The target is a prolyl-tRNA synthetase associated domain-containing protein from Dorea.

Target sequence: MNVYHGRPEQMSGRSEREQKVYEFLDLLGIDYERADHEAAATIEACKEIDQALGVSMCKNLFLCNRRKTEYYLLLLPGEKPLRTKELSAQIPTTRLSFASGEDMEEYLHVTPGSATVLALLFDTDQKVKLLVDEELLREDYIGCHPCVNTSSLKIQNEDLFGKILKALNRDFIVVHLSGGEADGEKTKIRGER

Starting minibinder sequence: MLEELRRRYRPLAEAVEKRLRELSAVGSRERQAELLRAARVVFGDMDALSGMIDALEAEARNQ

A model of the two together, with the target as the first chain:
Amino acid sequence: MNVYHGRPEQMSGRSEREQKVYEFLDLLGIDYERADHEAAATIEACKEIDQALGVSMCKNLFLCNRRKTEYYLLLLPGEKPLRTKELSAQIPTTRLSFASGEDMEEYLHVTPGSATVLALLFDTDQKVKLLVDEELLREDYIGCHPCVNTSSLKIQNEDLFGKILKALNRDFIVVHLSGGEADGEKTKIRGER
Amino acid sequence: MLEELRRRYRPLAEAVEKRLRELSAVGSRERQAELLRAARVVFGDMDALSGMIDALEAEARNQ
């Protein structure tokens, strides 16, 4: 798997959303590494991508409250499971659940499997609230998608949380997630990504 | 709506202005032109910001 610096040399065959992400990153002068790949359907494929980039891709979970009046994008480490009760206790809302793929397309303008913090570029009405697991703020790099699941980016922490989100005028709520361990995985071989 | 969009995206506009000044300081007119084309791609669908892009383009031409 090849790793490249910056935007693709050719944009042919890439969606308008992906192309706008690259223009946006270049507009801000963000240095990033990129891998192009097939959609990763297996743990082994995800691990290959992470190894090529030298970063664990962060997990992007799209959530809503029971009434579907508030929508949230949660960023957390890729191997960390989410316990929605734990998350819900840390924000002023009712119990959170996963939002539908239709909601993801409506509010983030991406298909299921392509959710990413970079999709906030397209949330111009700022309908989506951002939640960040504190563990990610201590990482040197963040792995995320350019609004498609066929490419992966490695971006400096300071660039994502300092330049990109600031340019988008986006605040975020820091959450502390324990990650709770799946019982089966604890008694087996250590999980791989 | 226009004033609200300008408020929401003023940090982005300020970041673009900063980048443009940095590129002007090193004399890179080609990279300034590339920056302005990228700004048009990102901002061009936001009427609130098109006037600012026009102003930045005019300023870059006069350098």
């Amino acid at each position: 798997m090849n790793v490249y610096h910056g935007r693709p040399e050719q944009m042919s065959g890439r969606s308008e959303r992906e192309q706008k992400v690259y223009e946006f990153l270049d507009l801000l002068g963000i240095d990033y590494e990129r891998a192009d790949h097939e959609a990763a359907a297996t743990i082994e494929a995800c691990k290959e991508i992470d190894q090529a980039l030298g970063v664990s891709m962060c997990k992007n979970l799209f959530l809503c409250n029971r009434r579907k009046t508030e929508y949230y994008l949660l960023l957390l480490p890729g191997e960390k499971p989410l316990r929605t009760k734990e998350l819900s206790a840390q924000i002023p809302t009712t119990r959170l659940s996963f939002a539908s793929g239709e909601d993801m397309e409506e509010y983030l303008h991406v298909t299921p499997g392509s959710a990413t913090v970079l999709a906030l570029l397209f949330d111009t009405d700022q309908k989506v609230k951002l939640l960040v697991d504190e563990e990610l703020l201590r990482e040197d790099y963040i792995g995320c998608h350019p609004c498609v699941n066929t490419s992966s980016l490695k971006i400096q922490n300071e660039d994502l949380f300092g330049k990109i989100l600031k340019a988008l005028n986006r605040d975020f709520i820091v959450v502390h997630l324990s990650g709770g361990e799946a019982d089966g995985e604890k008694t087996k071989i250590r999980g791989e990504r | 709506m226009l004033e609200e969009l300008r408020r929401r995206y003023r940090p982005l506009a300020e970041a673009v202005e900063k980048r443009l000044r940095e590129l002007s300081a090193v004399g890179s007119r080609e990279r300034q032109a590339e920056l302005l084309r990228a700004a048009r791609v990102v901002f061009g669908d936001m009427d609130a910001l098109s006037g600012m892009i026009d102003a930045l383009e005019a300023e870059a031409r006069n350098q």

All structures and mutational effects described here are inferred from computer predictions, and none has been measured.

The first mutant has threonine in place of Arg8, in the binder's first helix, and phenylalanine in place of Leu35, in its second. Neither original residue has known contacts, because the starting design cannot be placed reliably on the target. The mutant scores below this parent sequence. It too lacks a definite binding mode, so the structure offers no explanation.

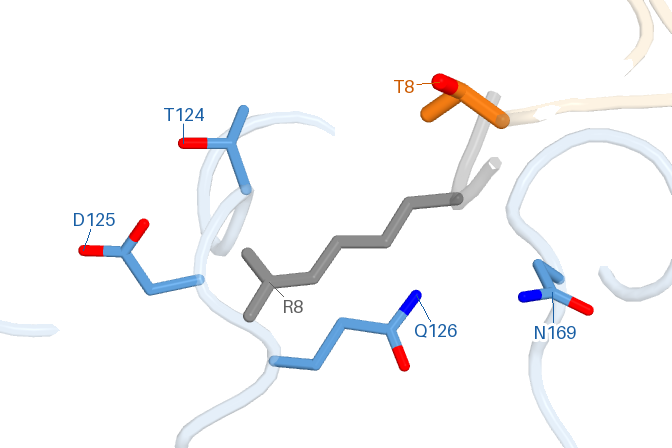
Threonine (orange) in place of Arg8 (gray), with target residues Thr124, Asp125, Gln126 and Asn169 (blue). Here and below, any dashes link polar atoms that lie close in one sampled model; a bond that most other predictions lack is treated as absent in the text.

Next comes valine in place of Ala38, a second-helix residue with no established partner. The calculation disfavors it. Valine adds nonpolar surface but suits a helix less well than alanine; with the docking still uncertain, it is unclear whether either property matters.

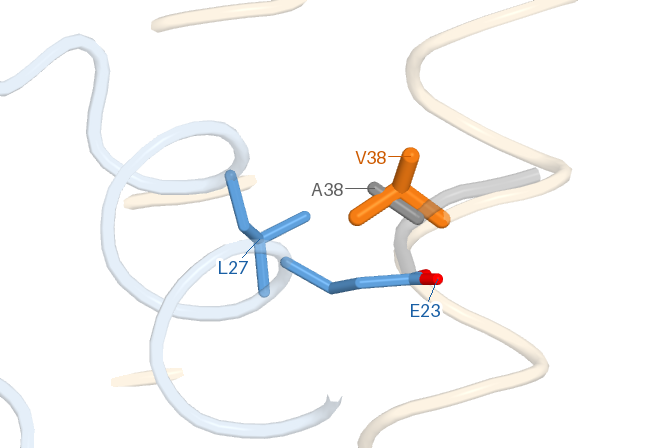
Valine in place of Ala38, with target Glu23 and Leu27.

Another mutant carries alanine in place of both Pro11, in the first helix, and Val41, in the second, neither of which has assignable contacts. It is predicted to bind worse. Although alanine generally favors helices, no dependable complex emerges.

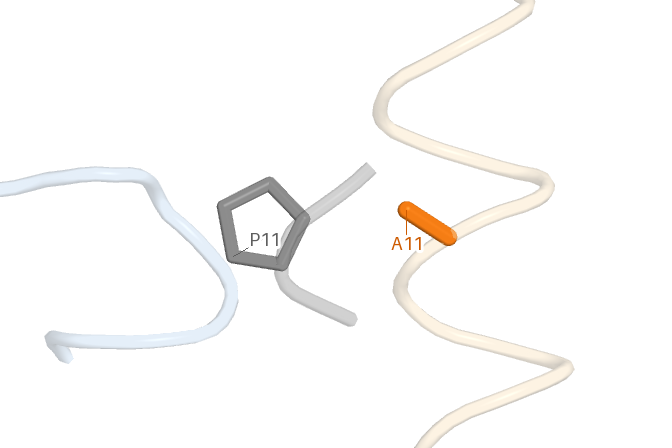
Alanine in place of Pro11, with the parent overlaid on the mutant's pose and no target residue near enough to show.

Glutamine in place of Val42 makes a nonpolar site on the second helix polar, again without known contacts to go on. A weaker binder is expected. The mutant's position on the target remains unresolved, as does the reason.

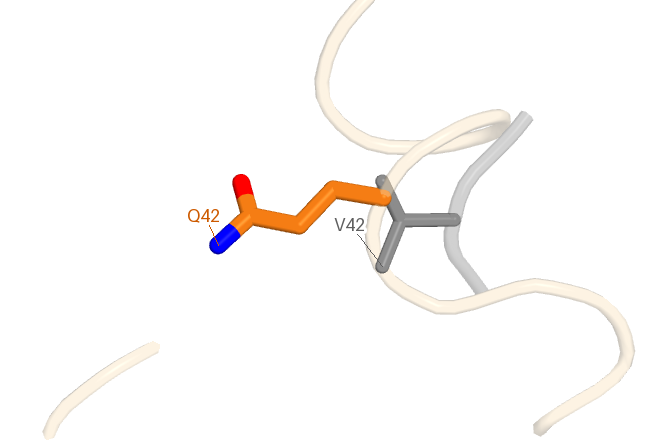
Glutamine in place of Val42, with the parent overlaid on the mutant's pose and no target residue within range.

The next mutant combines phenylalanine in place of Ala15, in the first helix, with valine in place of Ala38, alanine in place of Val41 and leucine in place of Phe43, in the second. None of the old residues has a defined partner. The combination scores below the parent sequence and yields no reliable contacts to explain why. The starting design is retained.

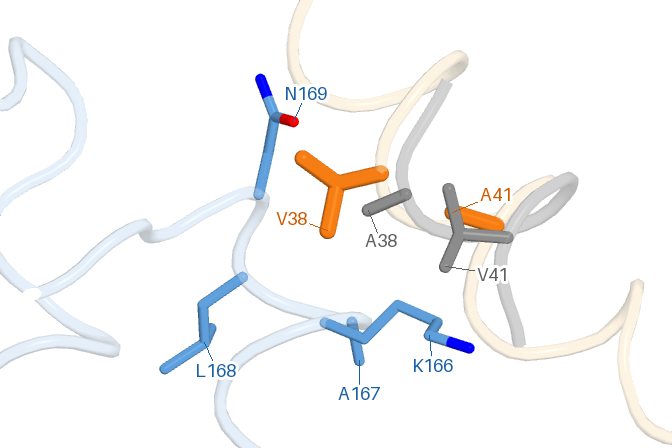
Valine in place of Ala38 and alanine in place of Val41, with the parent overlaid on the mutant's pose and target residues Lys166 to Asn169.

Valine in place of Ala15 is then paired with methionine in place of Ala38, enlarging a small side chain of unknown contacts on each of the first two helices. The calculation strongly favors this mutant, which becomes the parent sequence. A well-defined complex now appears: Val15 rests against target Leu28, and Met38 lies across target Asp26 and Leu27. The added nonpolar surface probably lets the two helices enclose these neighboring leucines at the end of a target helix. Flexible methionine may reach where the valine tried at position 38 could not, but position 15 also differs, so neither mutation can be credited alone.

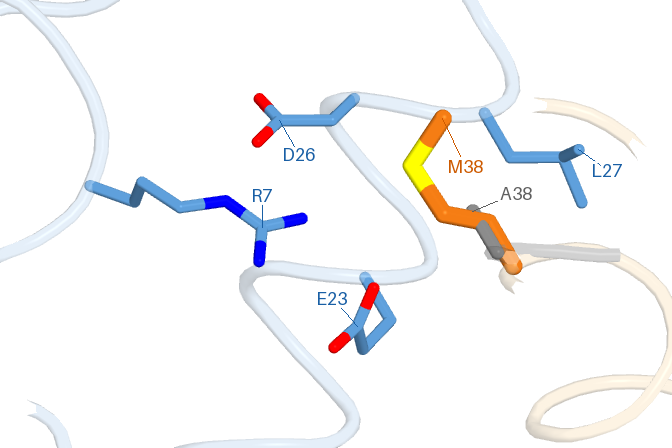
Methionine in place of Ala38, with target Arg7, Glu23, Asp26 and Leu27.

Lysine in place of Arg19 keeps a positive charge on the first helix. The arginine hydrogen-bonds to the backbone of target Asp26 and Leu27 and leans on target Leu28. The mutant is predicted to bind far worse, and the defined binding mode disappears. Charge alone is evidently insufficient. Backbone carbonyls are exposed at the end of a helix, and arginine's broad guanidinium group can probably bridge them in a way that lysine's amine cannot.

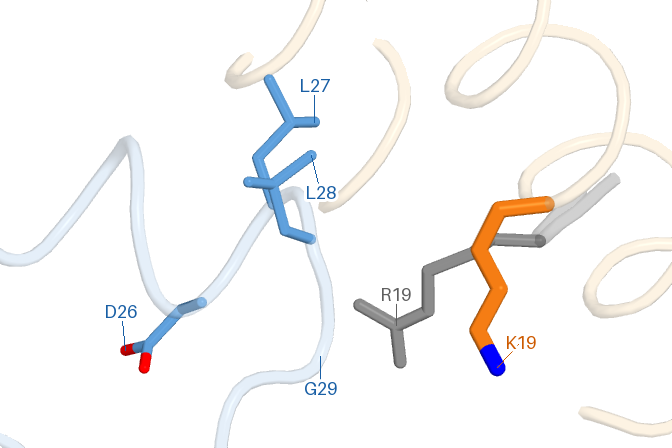
Lysine in place of Arg19, overlaid on the parent's pose, with target Asp26, Leu27, Leu28 and Gly29.

The following mutant has isoleucine in place of Arg8. This arginine hydrogen-bonds to the backbone of target Thr124 and lies against Asp125 and Gln126 in the same loop, while its own backbone bonds to target Asn169. The mutant scores far below the parent sequence and no longer docks convincingly. A long, polar side chain seems to suit this loop. Isoleucine is short and branched, like the threonine tried earlier, and cannot donate a side-chain hydrogen bond.

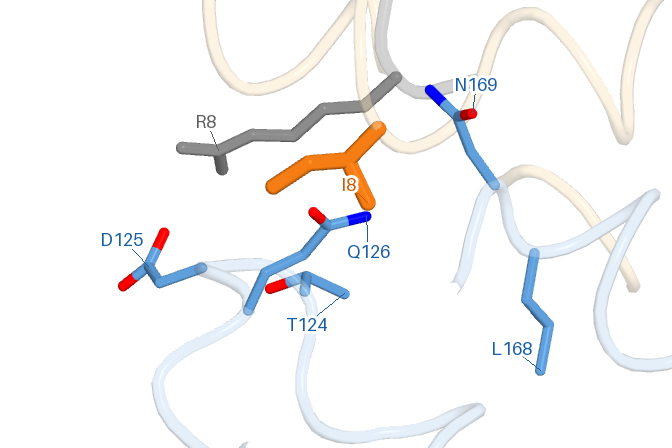
Isoleucine in place of Arg8, overlaid on the parent's pose, with target Thr124, Asp125, Gln126, Leu168 and Asn169.

Serine in place of Pro11 removes a ring that sits against target Ala167 and Asn169. The result is expected to be a much weaker binder, and its placement is uncertain. Proline may provide both a compact packing surface and a particular local helix shape, which neither serine nor the earlier alanine would reproduce.

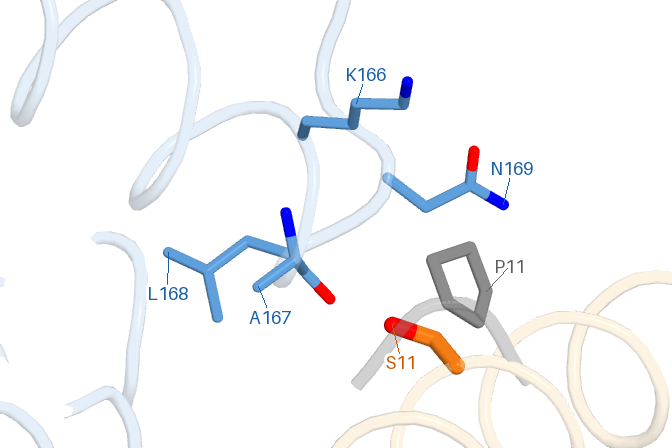
Serine in place of Pro11, overlaid on the parent's pose, with target residues Lys166 to Asn169.

Isoleucine in place of Val16 adds one carbon to a first-helix side chain that touches target Leu27. Predicted binding improves greatly, and the mutation is carried forward. Ile16 still meets Leu27, but contacts shift around it. Binder Phe43 gains target Phe24 and Leu27, and binder Val42 moves from Leu27 to target Leu121. Binder Leu12 leaves Phe24, and binder Tyr9 leaves target Thr124. The extra bulk probably adjusts how the helices sit, seating the second more fully on the target's hydrophobic patch.

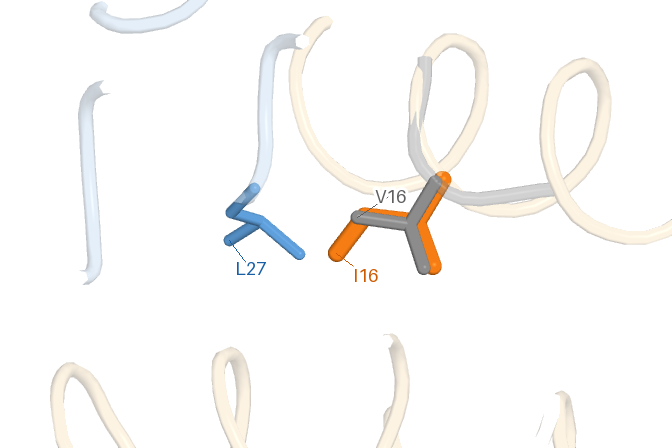
Isoleucine in place of Val16, with target Leu27.

Arginine in place of Val26 alters a first-helix position that has no lasting contact with the target. The mutant scores about level with the parent sequence, which is kept. The arginine finds no partner either, so its charge presumably has little bearing on the interface.

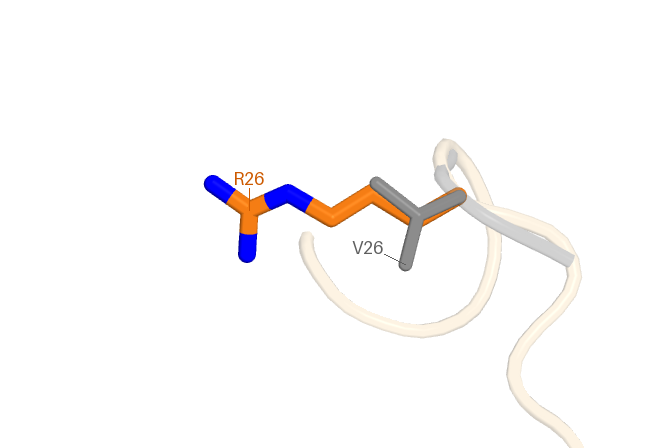
Arginine in place of Val26, with no target residue close enough to draw.

A further mutant has histidine in place of Ser24 in the first helix, proline in place of Asp47 in a loop, and alanine in place of Glu59 and valine in place of Ala60 in the third helix. None of the original residues consistently touches the target. The set is favored by the calculation, and all four mutations enter the parent sequence. The new residues also stay clear of the target, but binder Tyr9 now hydrogen-bonds to the backbone of target Thr124, and binder Met46 meets target Phe122. The effect is probably indirect. Proline could stiffen the loop beside Met46, although no mutant tests it separately.

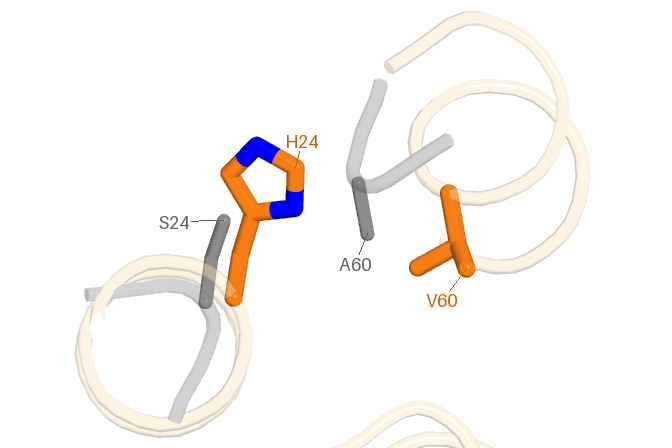
Histidine in place of Ser24 and valine in place of Ala60, with no target residue close enough to draw.

Leucine is next tried in place of both Tyr9, which packs against target Thr124 and bonds to its backbone, and Val41, which touches target Glu23. This mutant is expected to be a weaker binder. Leu9 has no lasting contact, whereas Leu41 still reaches Glu23. Binder Arg37 loses its salt bridge to Glu23, though it also moves away from the like charge of target Arg7. The loss of tyrosine's reach and hydroxyl group is a plausible cause, but so is disturbance of the salt bridge by the larger residue at 41.

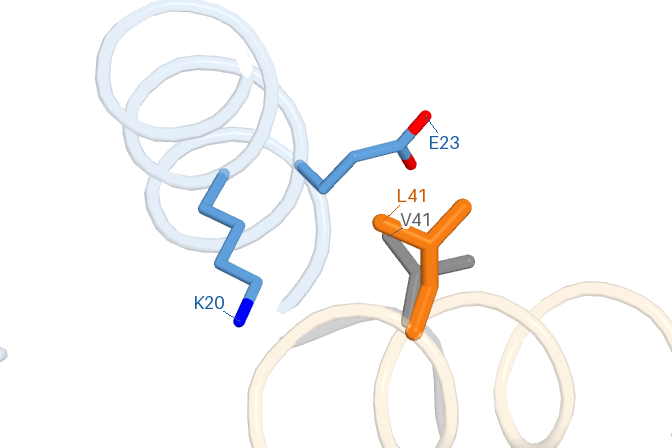
Leucine in place of Val41, with target Lys20 and Glu23.

With the parent sequence unchanged, lysine in place of Ala39 is combined with phenylalanine in place of Val41. The alanine touches target Leu27, and the valine target Glu23. The calculation strongly disfavors the pair, and no reliable complex remains. Lysine probably brings bulk and charge into a tight nonpolar contact, while the aromatic ring may crowd Glu23. Either could be responsible.

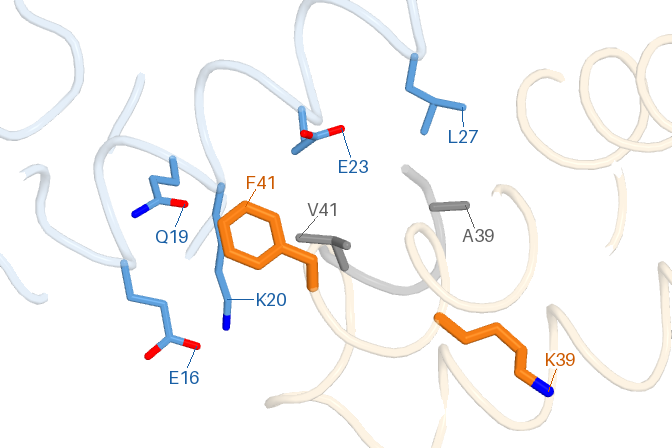
Phenylalanine in place of Val41 and lysine in place of Ala39, with target Glu16, Gln19, Lys20, Glu23 and Leu27.

Another mutant has valine in place of Arg19 and glycine in place of Ala39. Both old residues touch target Leu27; the arginine also contacts Leu28 and bonds to the backbone of Asp26 and Leu27. The mutant scores far below the parent sequence, and its docking is unresolved. Valine cannot make those hydrogen bonds, and glycine removes a packing methyl group and tends to loosen helices, so both may contribute.

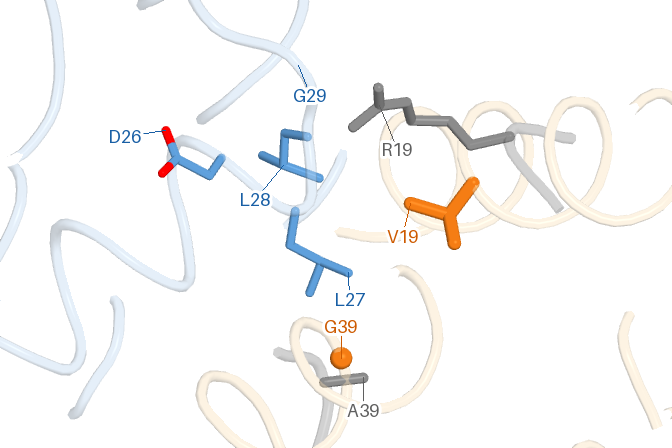
Valine in place of Arg19 and glycine in place of Ala39, overlaid on the parent's pose, with target residues Asp26 to Gly29.

Lysine in place of Leu12, leucine in place of Arg19, arginine in place of Glu30 and leucine in place of Ala39 are then tested together. Leu12 packs against target Ala167 and shares a backbone hydrogen bond with it. Arg19 and Ala39 meet target Leu27 as before, and second-helix Glu30 has no regular partner. Much worse binding is predicted, with no settled binding mode. Losing Arg19 may be enough, given the result with lysine there, but charge at 12 and bulk at 39 could add to the damage.

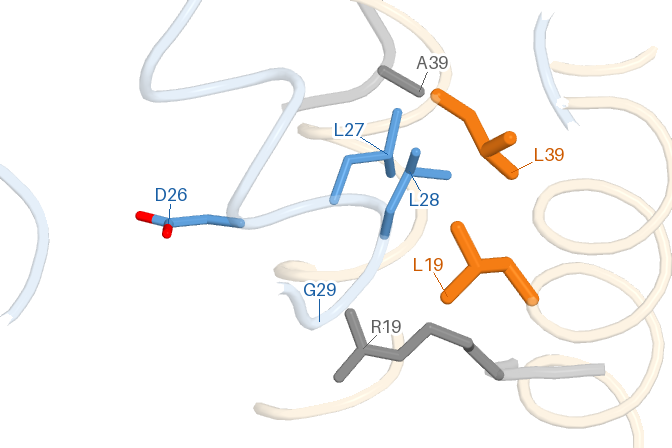
Leucine in place of both Arg19 and Ala39, overlaid on the parent's pose, with target residues Asp26 to Gly29.

The best design overall therefore carries Val15, Ile16, His24, Met38, Pro47, Ala59 and Val60. It scores far above the starting design and has a confidently predicted interface.

Final sequence: MLEELRRRYRPLAEVIEKRLRELHAVGSRERQAELLRMARVVFGDMPALSGMIDALEAAVRNQ

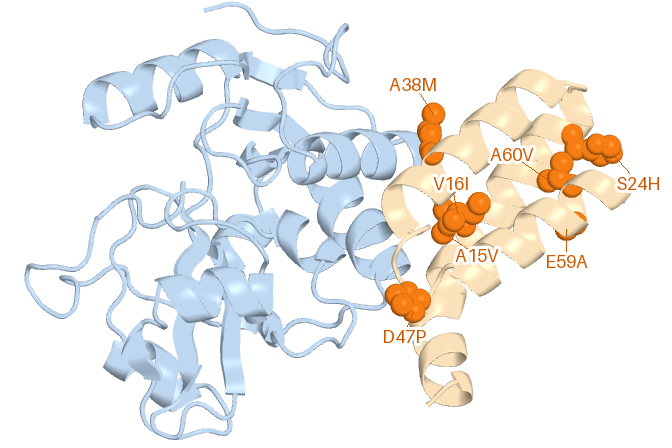
The final complex, with the target in pale blue, the binder in pale orange and the side chains that differ from the start as orange spheres.

For this target, the predictions favor nonpolar packing around its Phe24, Leu27, Leu28 and Leu121. The binder supplies this through Val15 and Ile16 on the first helix and Leu35, Met38, Ala39, Val42 and Phe43 on the second, with Met46 extending to target Phe122. Isoleucine is preferred to valine at 16, and valine at 15 with methionine at 38 is preferred to a pair of alanines.

Around that core, the predictions favor arginine at binder positions 8 and 19, where it hydrogen-bonds to the target's backbone, and proline at 11, against target Ala167 and Asn169. Binder Tyr9 and Leu12 add hydrogen bonds and packing, and binder Arg37 and Asp45 form salt bridges with target Glu23 and Lys20, though each also lies near a like charge. The clearest mutations to avoid are those that replace Arg8, Pro11 or Arg19, even with lysine at 19. Replacing Tyr9, Leu12 or Ala39, or enlarging Val41, also appears unfavorable, although these were tested only alongside other mutations.